The target is histone-like protein p6.

Target sequence: MAKMMQREITKTTVNVAKMVMVDGEVQVEQLPSETFVGNLTMEQAQWRMKRKYKGEPVQVVSVEPNTEVYELPVEKFLEVATVRVEKDEDQEEQTEAPEEQVAE

Starting minibinder sequence: SVLERMRGKLTTDDANDLRDMARMLNAAVKMAGNMAKASKSKKTKKILKRARAGAKQLRLETVIKLNRVLAAQ

In silico complex, binder last:
């Protein structure tokens, strides 16, 4: 039986509207929703939408975070993953030779 | 107008619809206020300030109806 690992990923769906003047009347138009990885606050979402729409009068209506649990076999993860080395730990270190490696 | 269309939609008794409407009206209040501040036209400022006031009133009505719907559940 293969061992499984789990990972929680939160994605935030951002609902945005804009206001326009048409024939001297005010209209509110809902824009396409956007989904981001991570847990965004209203303020963070608003800042991103203001940049995307370049000064248009947009307003984030709501943010909807949703967390899903992903599973995959540990063997599959090890097959595709790489080891990340911290920038601050890039120094050359004196190390003792480890035991012979196991071939994978 | 958008506000008149929203007022017509206030016939729903679905709490989620009423919450969504309140959120949209809150956004409309903010946008109208910001656009009025930015506008150089006195006519446009007046239109936007009226829209803001109408959105605030409709938001109040929406919240009142939402509370009635929730109390009835």
């Amino acid at each position: 039986m293969a061992k499984m690992m789990q990972r929680e990923i939160t994605k935030t769906t951002v609902n945005v509207a804009k206001m326009v003047m048409v024939d001297g009347e005010v209209q509110v138009e809902q824009l396409p929703s956007e989904t981001f990885v991570g847990n965004l606050t209203m303020e963070q979402a608003q800042w991103r939408m203001k940049r995307k729409y370049k000064g248009e009068p947009v307003q984030v209506v709501s943010v909807e975070p949703n967390t899903e649990v992903y599973e995959l076999p540990v063997e599959k993860f090890l097959e595709v993953a790489t080891v990340r080395v911290e920038k601050d730990e890039d120094q050359e270190e004196q190390t003792e030779a480890p035991e012979e490696q196991v071939a994978e | 107008s958008v506000l008149e269309r929203m007022r017509g939609k206030l016939t729903t008794d679905d709490a989620n619809d009423l919450r969504d409407m309140a959120r949209m009206l809150n956004a409309a209040v903010k946008m109208a206020g910001n656009m009025a501040k930015a506008s150089k036209s006195k006519k446009t400022k007046k239109i936007l300030k009226r829209a803001r006031a109408g959105a605030k009133q409709l938001r109040l009505e929406t919240v009142i109806k939402l509370n009635r719907v929730l109390a009835a559940q």

All structures and binding effects described here are computed predictions, not laboratory measurements.

## Arg23 to Asp

What happens when the binder's Arg23, in helix 2, becomes Asp? The change is predicted to weaken binding. Arg23 only grazes the target's Val61 and Ser62, and the Asp variant cannot be placed reliably on the target. The charge is reversed, but such light contacts do not explain the loss. The starting design remains the parent, the best design so far on which each variant is built.

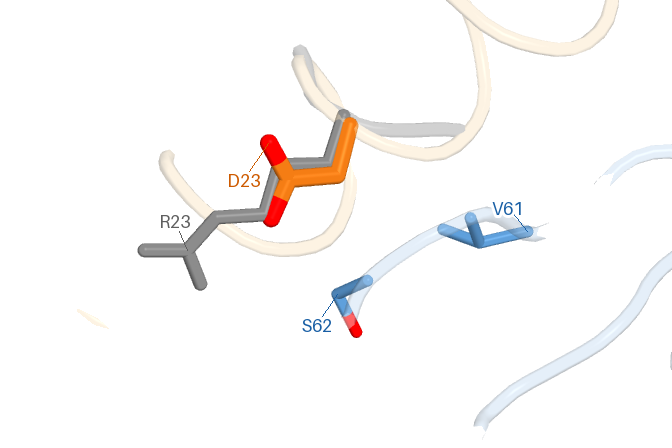
Binder Arg23 to Asp near target Val61 and Ser62, with the old side chain gray, the new one orange and target residues blue. Only one of the repeated predictions is pictured each time, with dashes for its possible hydrogen bonds; some don't hold up in repeat predictions, and the text doesn't count them.

## Met35 to Leu

How does Met35 to Leu, in the binder's helix 2, fare? It scores far below the parent and is dropped. Met35 rests against the target's Met19 and Pro57, while the Leu variant has no well-defined bound position. Both side chains are hydrophobic, so methionine's reach and flexible, unbranched shape may be what matters.

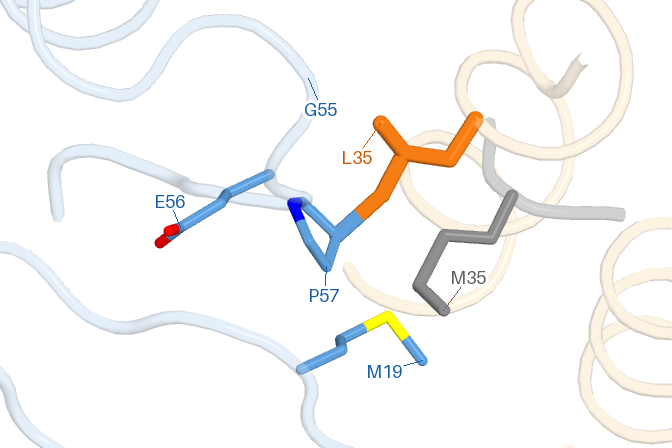
Binder Met35 to Leu, with target Met19, Gly55, Glu56 and Pro57.

## Thr44 to Asp

What does Thr44 to Asp do in the binder's helix 3? It is predicted to strengthen binding, and this variant becomes the parent. Thr44 has no consistent target partner, whereas Asp44 lies against the target's Met21. Methionine is uncharged, so the gain may reflect a closer local fit, not charge pairing.

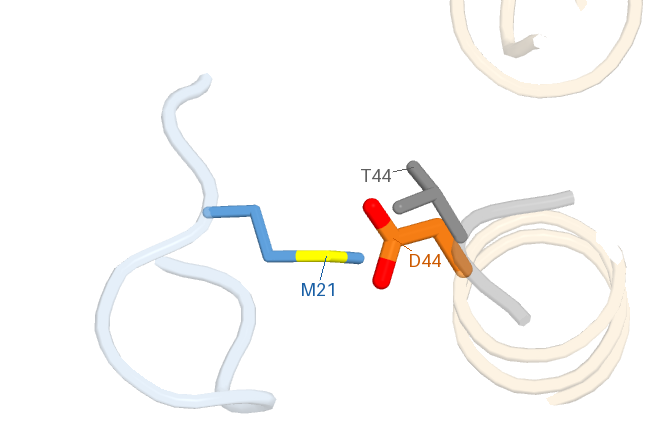
Binder Thr44 to Asp beside target Met21.

## Arg23 to Val and Met24 to Ile

What if the binder's helix 2 takes both Arg23 to Val and Met24 to Ile? The predicted effect is strongly negative, and the parent stays. In the parent, Met24 meets the target's Ala17 and Val61, and Arg23 brushes target Val61 and Ser62. The variant's placement is uncertain. Adjacent side chains that branch near the backbone may strain the helix, but neither change can be singled out.

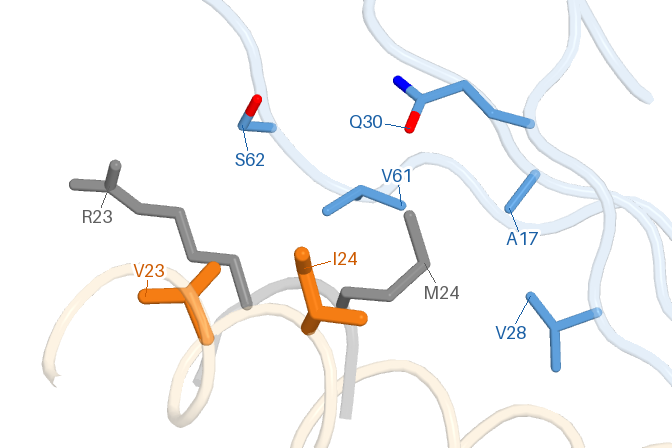
Binder Arg23 to Val and Met24 to Ile, with target Ala17, Val61 and Ser62 among the neighbours.

## Ala32 to Leu

What follows from Ala32 to Leu in the binder's helix 2? The variant is expected to be a much weaker binder and is set aside. Ala32 sits against the target's Met19, and with Leu no dependable complex emerges. The space probably suits a methyl group and little more.

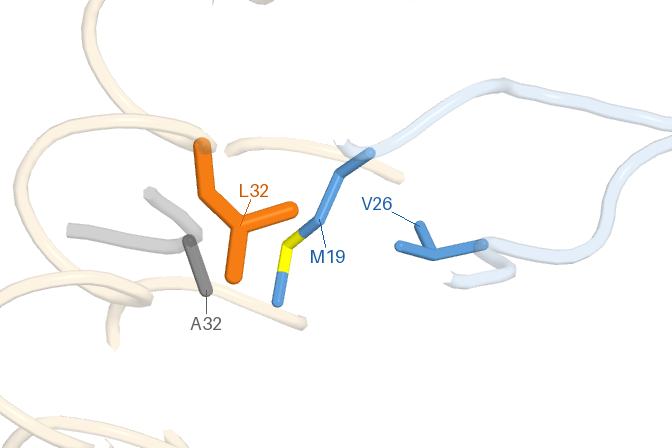
Binder Ala32 to Leu, with target Met19 and Val26.

## Met24 to Ile and Ile47 to Asn

How does the binder respond to Met24 to Ile with Ile47 to Asn? The modelled interaction gets much weaker, and neither change is kept. Met24 normally touches target Ala17 and Val61, while Ile47, in helix 3, covers target Met21 and Gly24. The variant finds no convincing fit. A polar amide on a nonpolar patch could be costly, though Ile24 may also contribute.

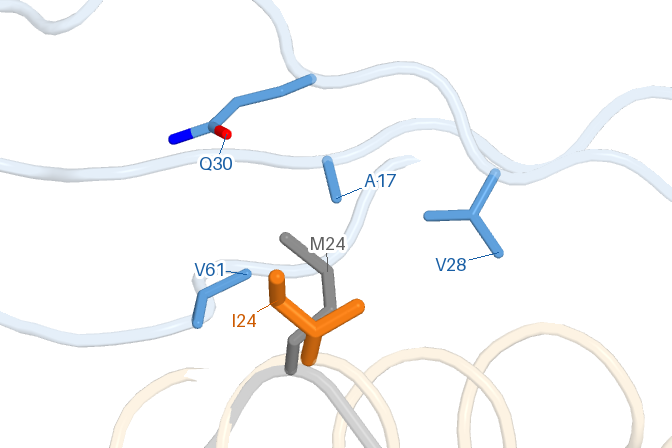
Binder Met24 to Ile, with target Ala17, Val28, Gln30 and Val61.

## Met31 to Tyr and Ala32 to Val

What comes of pairing Met31 to Tyr with Ala32 to Val in the binder's helix 2? The pair scores far below the parent and is discarded. Met31 spans the target's Ala17, Lys18, Met19, Pro57, Val58 and Gln59, and Ala32 also meets target Met19. With both enlarged, the bound arrangement is unresolved, plausibly because one or both crowd a closely fitted surface.

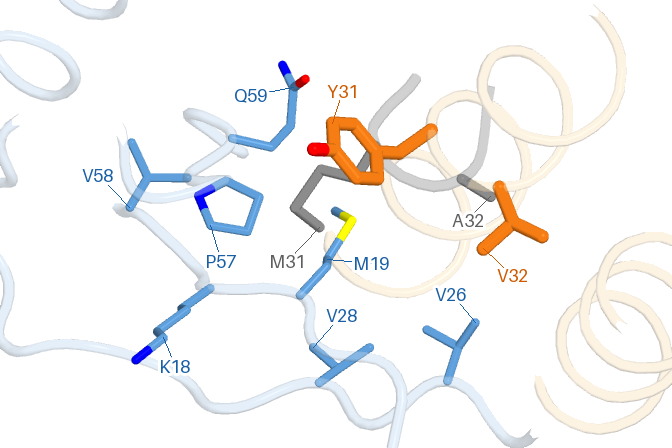
Binder Met31 to Tyr and Ala32 to Val among target residues including Lys18, Met19, Pro57 and Gln59.

## Val2 to Ala and Arg23 to Asp

Where does Val2 to Ala, combined with Arg23 to Asp, leave the binder? The predicted effect is positive, and both changes enter the parent. In helix 1, Ala2 keeps valine's contact with target Gln27, and the binder's Met6 now reaches target Val28. Asp23, like Arg, only skims target Val61 and Ser62. Since Asp23 alone scores below the starting design, a resettled helix 1 is a plausible source of the gain, but Ala2 is not tested alone.

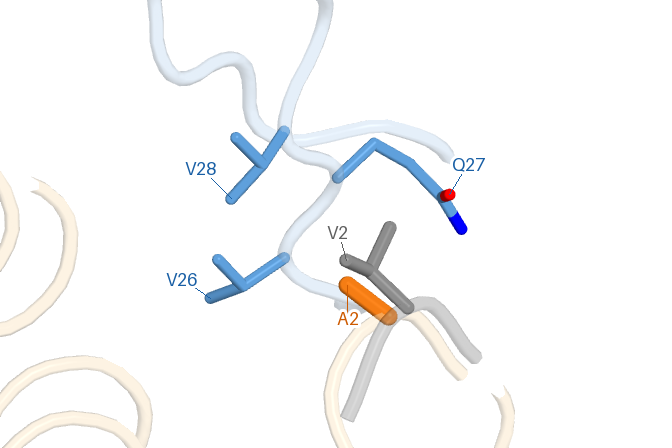
Binder Val2 to Ala, with target Val26, Gln27 and Val28.

## Ala32 to Val and Ile47 to Gln

What do Ala32 to Val and Ile47 to Gln do together in the binder? They are predicted to weaken binding greatly, so the parent stands. Ala32 fits against target Met19 and Ile47 against target Met21 and Gly24, but the variant cannot be positioned with confidence. Extra bulk at 32, added polarity at 47, or both could be responsible.

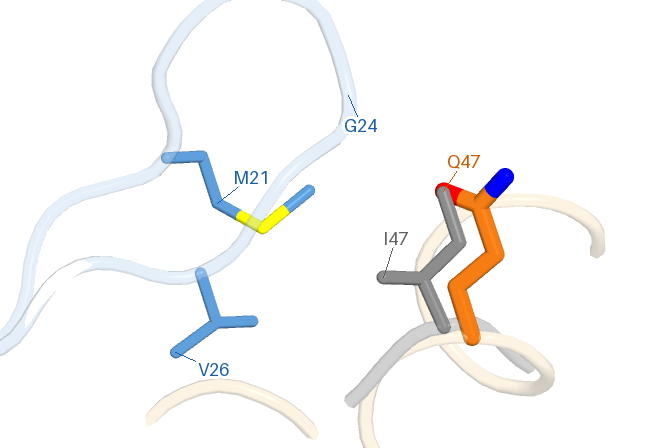
Binder Ile47 to Gln, laid onto the parent's pose, with target Met21, Gly24 and Val26.

## Met35 to Ile

How does the binder's Met35 to Ile compare with the parent? It scores far below, and Met35 stays. The contacts with target Met19 and Pro57 give way to an uncertain placement. As with Leu, a shorter, branched hydrophobic side chain seems unable to stand in for methionine.

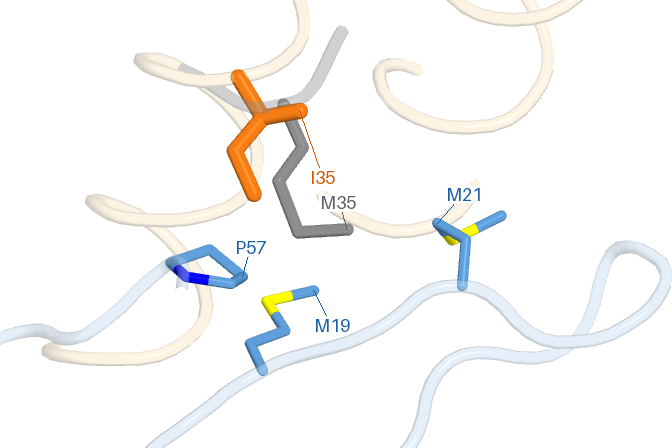
Binder Met35 to Ile, with target Met19, Met21 and Pro57.

## Asp44 to Glu

What is the effect of Asp44 to Glu in the binder? The modelled interaction gets weaker, so Asp44 is retained. Both residues lie against target Met21, and the contacts do not explain the difference. With charge unchanged, the shorter side chain may simply fit better.

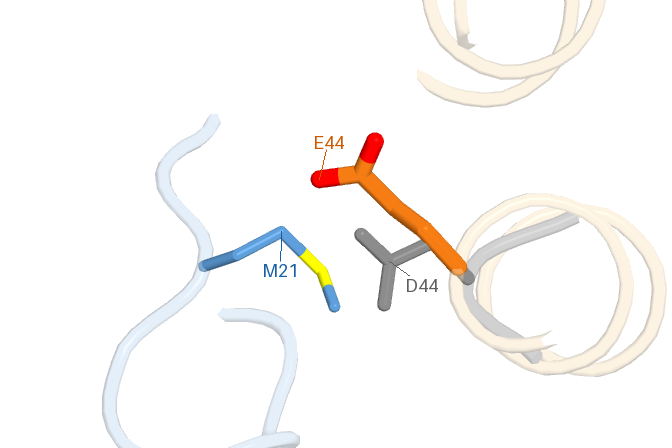
Binder Asp44 to Glu beside target Met21.

## Met31 to Ala

What happens with the binder's Met31 to Ala? The variant is expected to be a far weaker binder and is not kept. It has no reliable bound position. A methyl group probably cannot fill the space that methionine occupies between the target stretches Ala17 to Met19 and Pro57 to Gln59. This single change points to Met31 as an anchor.

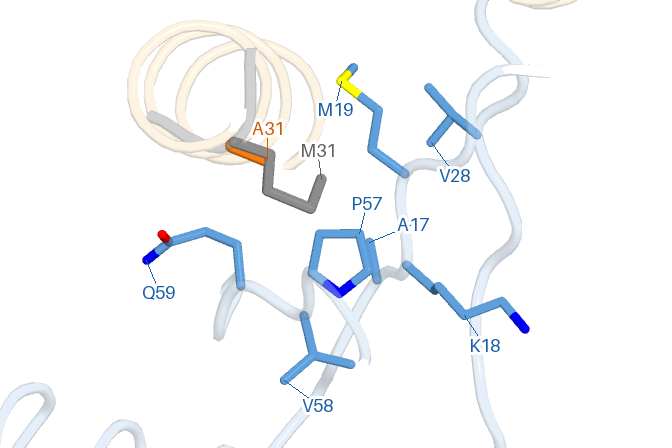
Binder Met31 to Ala, with target Ala17, Lys18, Met19, Val28, Pro57, Val58 and Gln59.

## Ala2 to Tyr

How does Ala2 to Tyr play out in the binder's helix 1? It scores above the parent and takes its place. The contact at position 2 moves from target Gln27 to target Val28, a suitable nonpolar partner for an aromatic ring. That packing apparently outweighs two lost contacts, binder Met6 with target Val28 and binder Met24 with target Ala17.

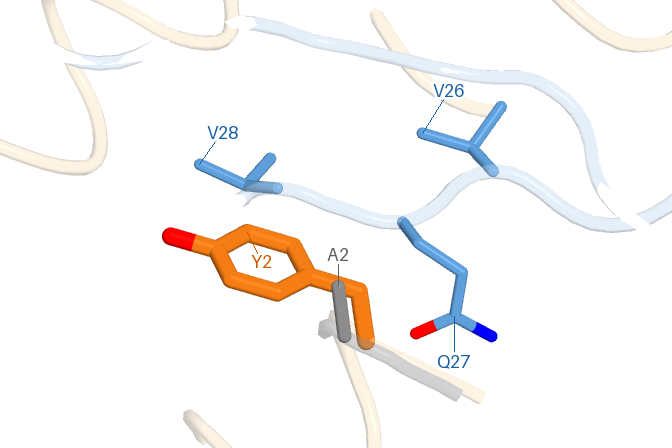
Binder Ala2 to Tyr, with target Val26, Gln27 and Val28.

## Met24 to Val

What does Met24 to Val do to the binder? Predicted binding is about the same, and the parent keeps Met24. Methionine presses on target Val61, while valine only brushes target Val28, Gln30 and Val61. Close packing here appears dispensable in this parent, a further reason not to blame the earlier paired losses on Ile24 alone.

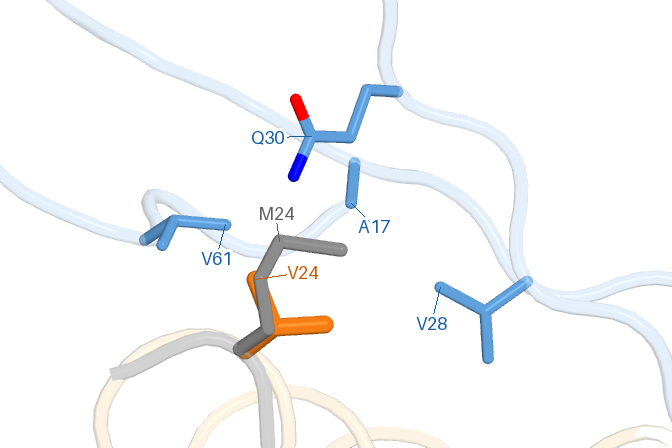
Binder Met24 to Val, with target Ala17, Val28, Gln30 and Val61.

## Ala28 to Tyr

What about Ala28 to Tyr in the binder's helix 2? It scores roughly level with the parent and is not adopted. Ala28 scarcely reaches target Met19 and Val28, whereas Tyr settles against both and against target Val26. Binder Met24 gains target Gln30, and binder Met35 trades target Pro57 for Val20. However, binder Arg5 loses its hydrogen bond to target Gln27, and binder Ala51 leaves target Val26. The gains and losses may cancel.

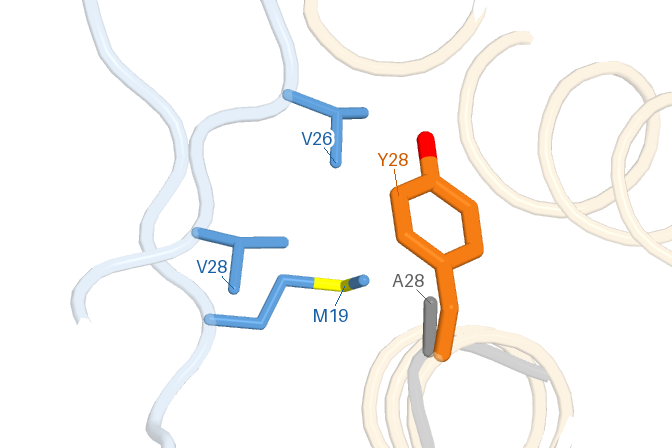
Binder Ala28 to Tyr, with target Met19, Val26 and Val28.

## Asp23 to Arg and Asn67 to Ser

How do Asp23 to Arg and Asn67 to Ser affect the binder? The predicted effect is about neutral, leaving the parent in place. Either residue at 23 only grazes target Val61 and Ser62, and neither residue at 67, in helix 3, holds a target contact. Across the variants, position 23 shows no consistent charge preference.

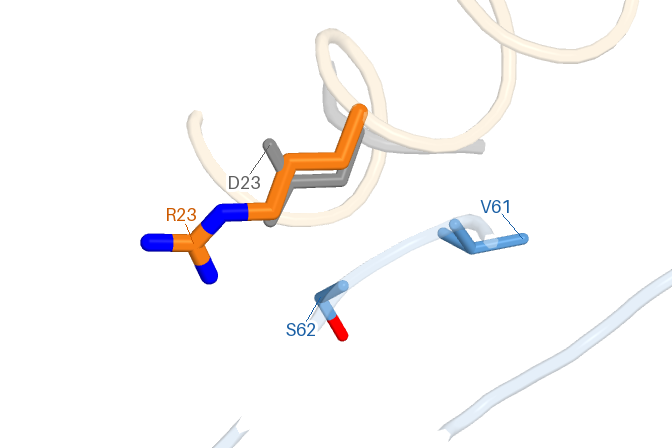
Binder Asp23 to Arg near target Val61 and Ser62.

## Ala28 to Asp and Ile47 to Leu

What results from Ala28 to Asp with Ile47 to Leu in the binder? The modelled interaction gets far weaker, and both changes are dropped. Ala28 lies near target Met19 and Val28, and Ile47 rests on target Met21 and Gly24. No trustworthy complex is predicted for the variant. Burying a charge among nonpolar residues is a likely cost, but leucine's different shape may matter too.

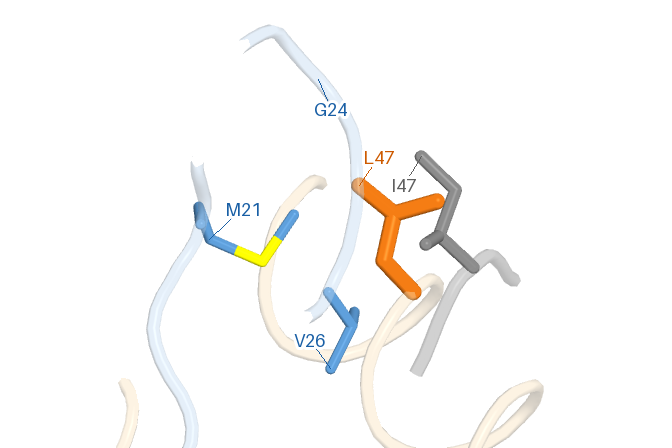
Binder Ile47 to Leu, with target Met21, Gly24 and Val26.

## Thr11 to Gly

How does Thr11 to Gly fare in the binder's helix 1? Predicted binding is essentially unchanged, and Thr11 stays. Neither residue has a lasting contact with the target. Glycine can destabilize helices, but no clear penalty shows here.

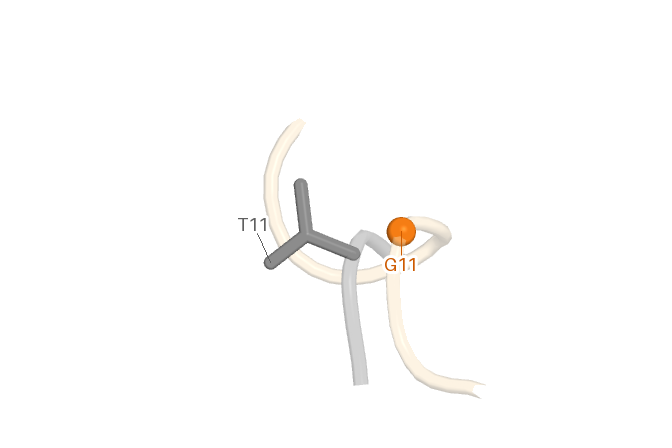
Binder Thr11 to Gly, with no target residue close enough to be drawn.

## What the predictions favor

The best design overall carries Val2 to Tyr, Arg23 to Asp and Thr44 to Asp, and it is predicted to bind far more strongly than the start, with a confidently modelled interface.

Final sequence: SYLERMRGKLTTDDANDLRDMADMLNAAVKMAGNMAKASKSKKDKKILKRARAGAKQLRLETVIKLNRVLAAQ

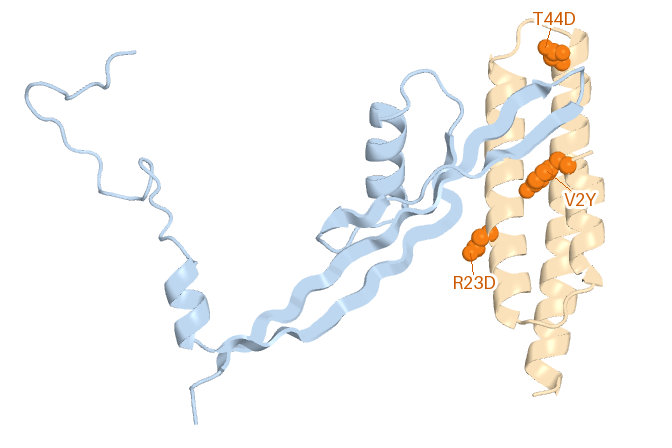
The whole final complex, with the target pale blue, the binder pale orange and the side chains that differ from the start as orange spheres.

The predictions favor a binder that covers the target's strands with closely fitted, mostly nonpolar side chains. Helix 2 supplies the centre: long, flexible Met31 against target Ala17, Lys18, Met19 and Gln59, small Ala32 against target Met19, and unbranched Met35 against target Met19 and Pro57. Binder Met24, Ala27 and Lys30 extend this surface over target Val61 and Gln59.

In helix 1, the predictions favor Tyr2 on target Val28, alongside a hydrogen bond from Arg5 to target Gln27. In helix 3, they favor Asp44 over Thr or Glu. It joins binder Ile47 and Leu48 around target Met21, while binder Ala51 meets target Val26. Keeping Ile47 is prudent, although it is only ever changed in pairs.

Binder positions 11 and 67 appear tolerant, as do Val at 24 and Tyr at 28. The predictions argue most clearly against shortening Met31, enlarging Ala32 or putting a branched side chain at 35. On the less certain evidence of paired changes, they also disfavor a polar residue at 47 and a negative charge at 28.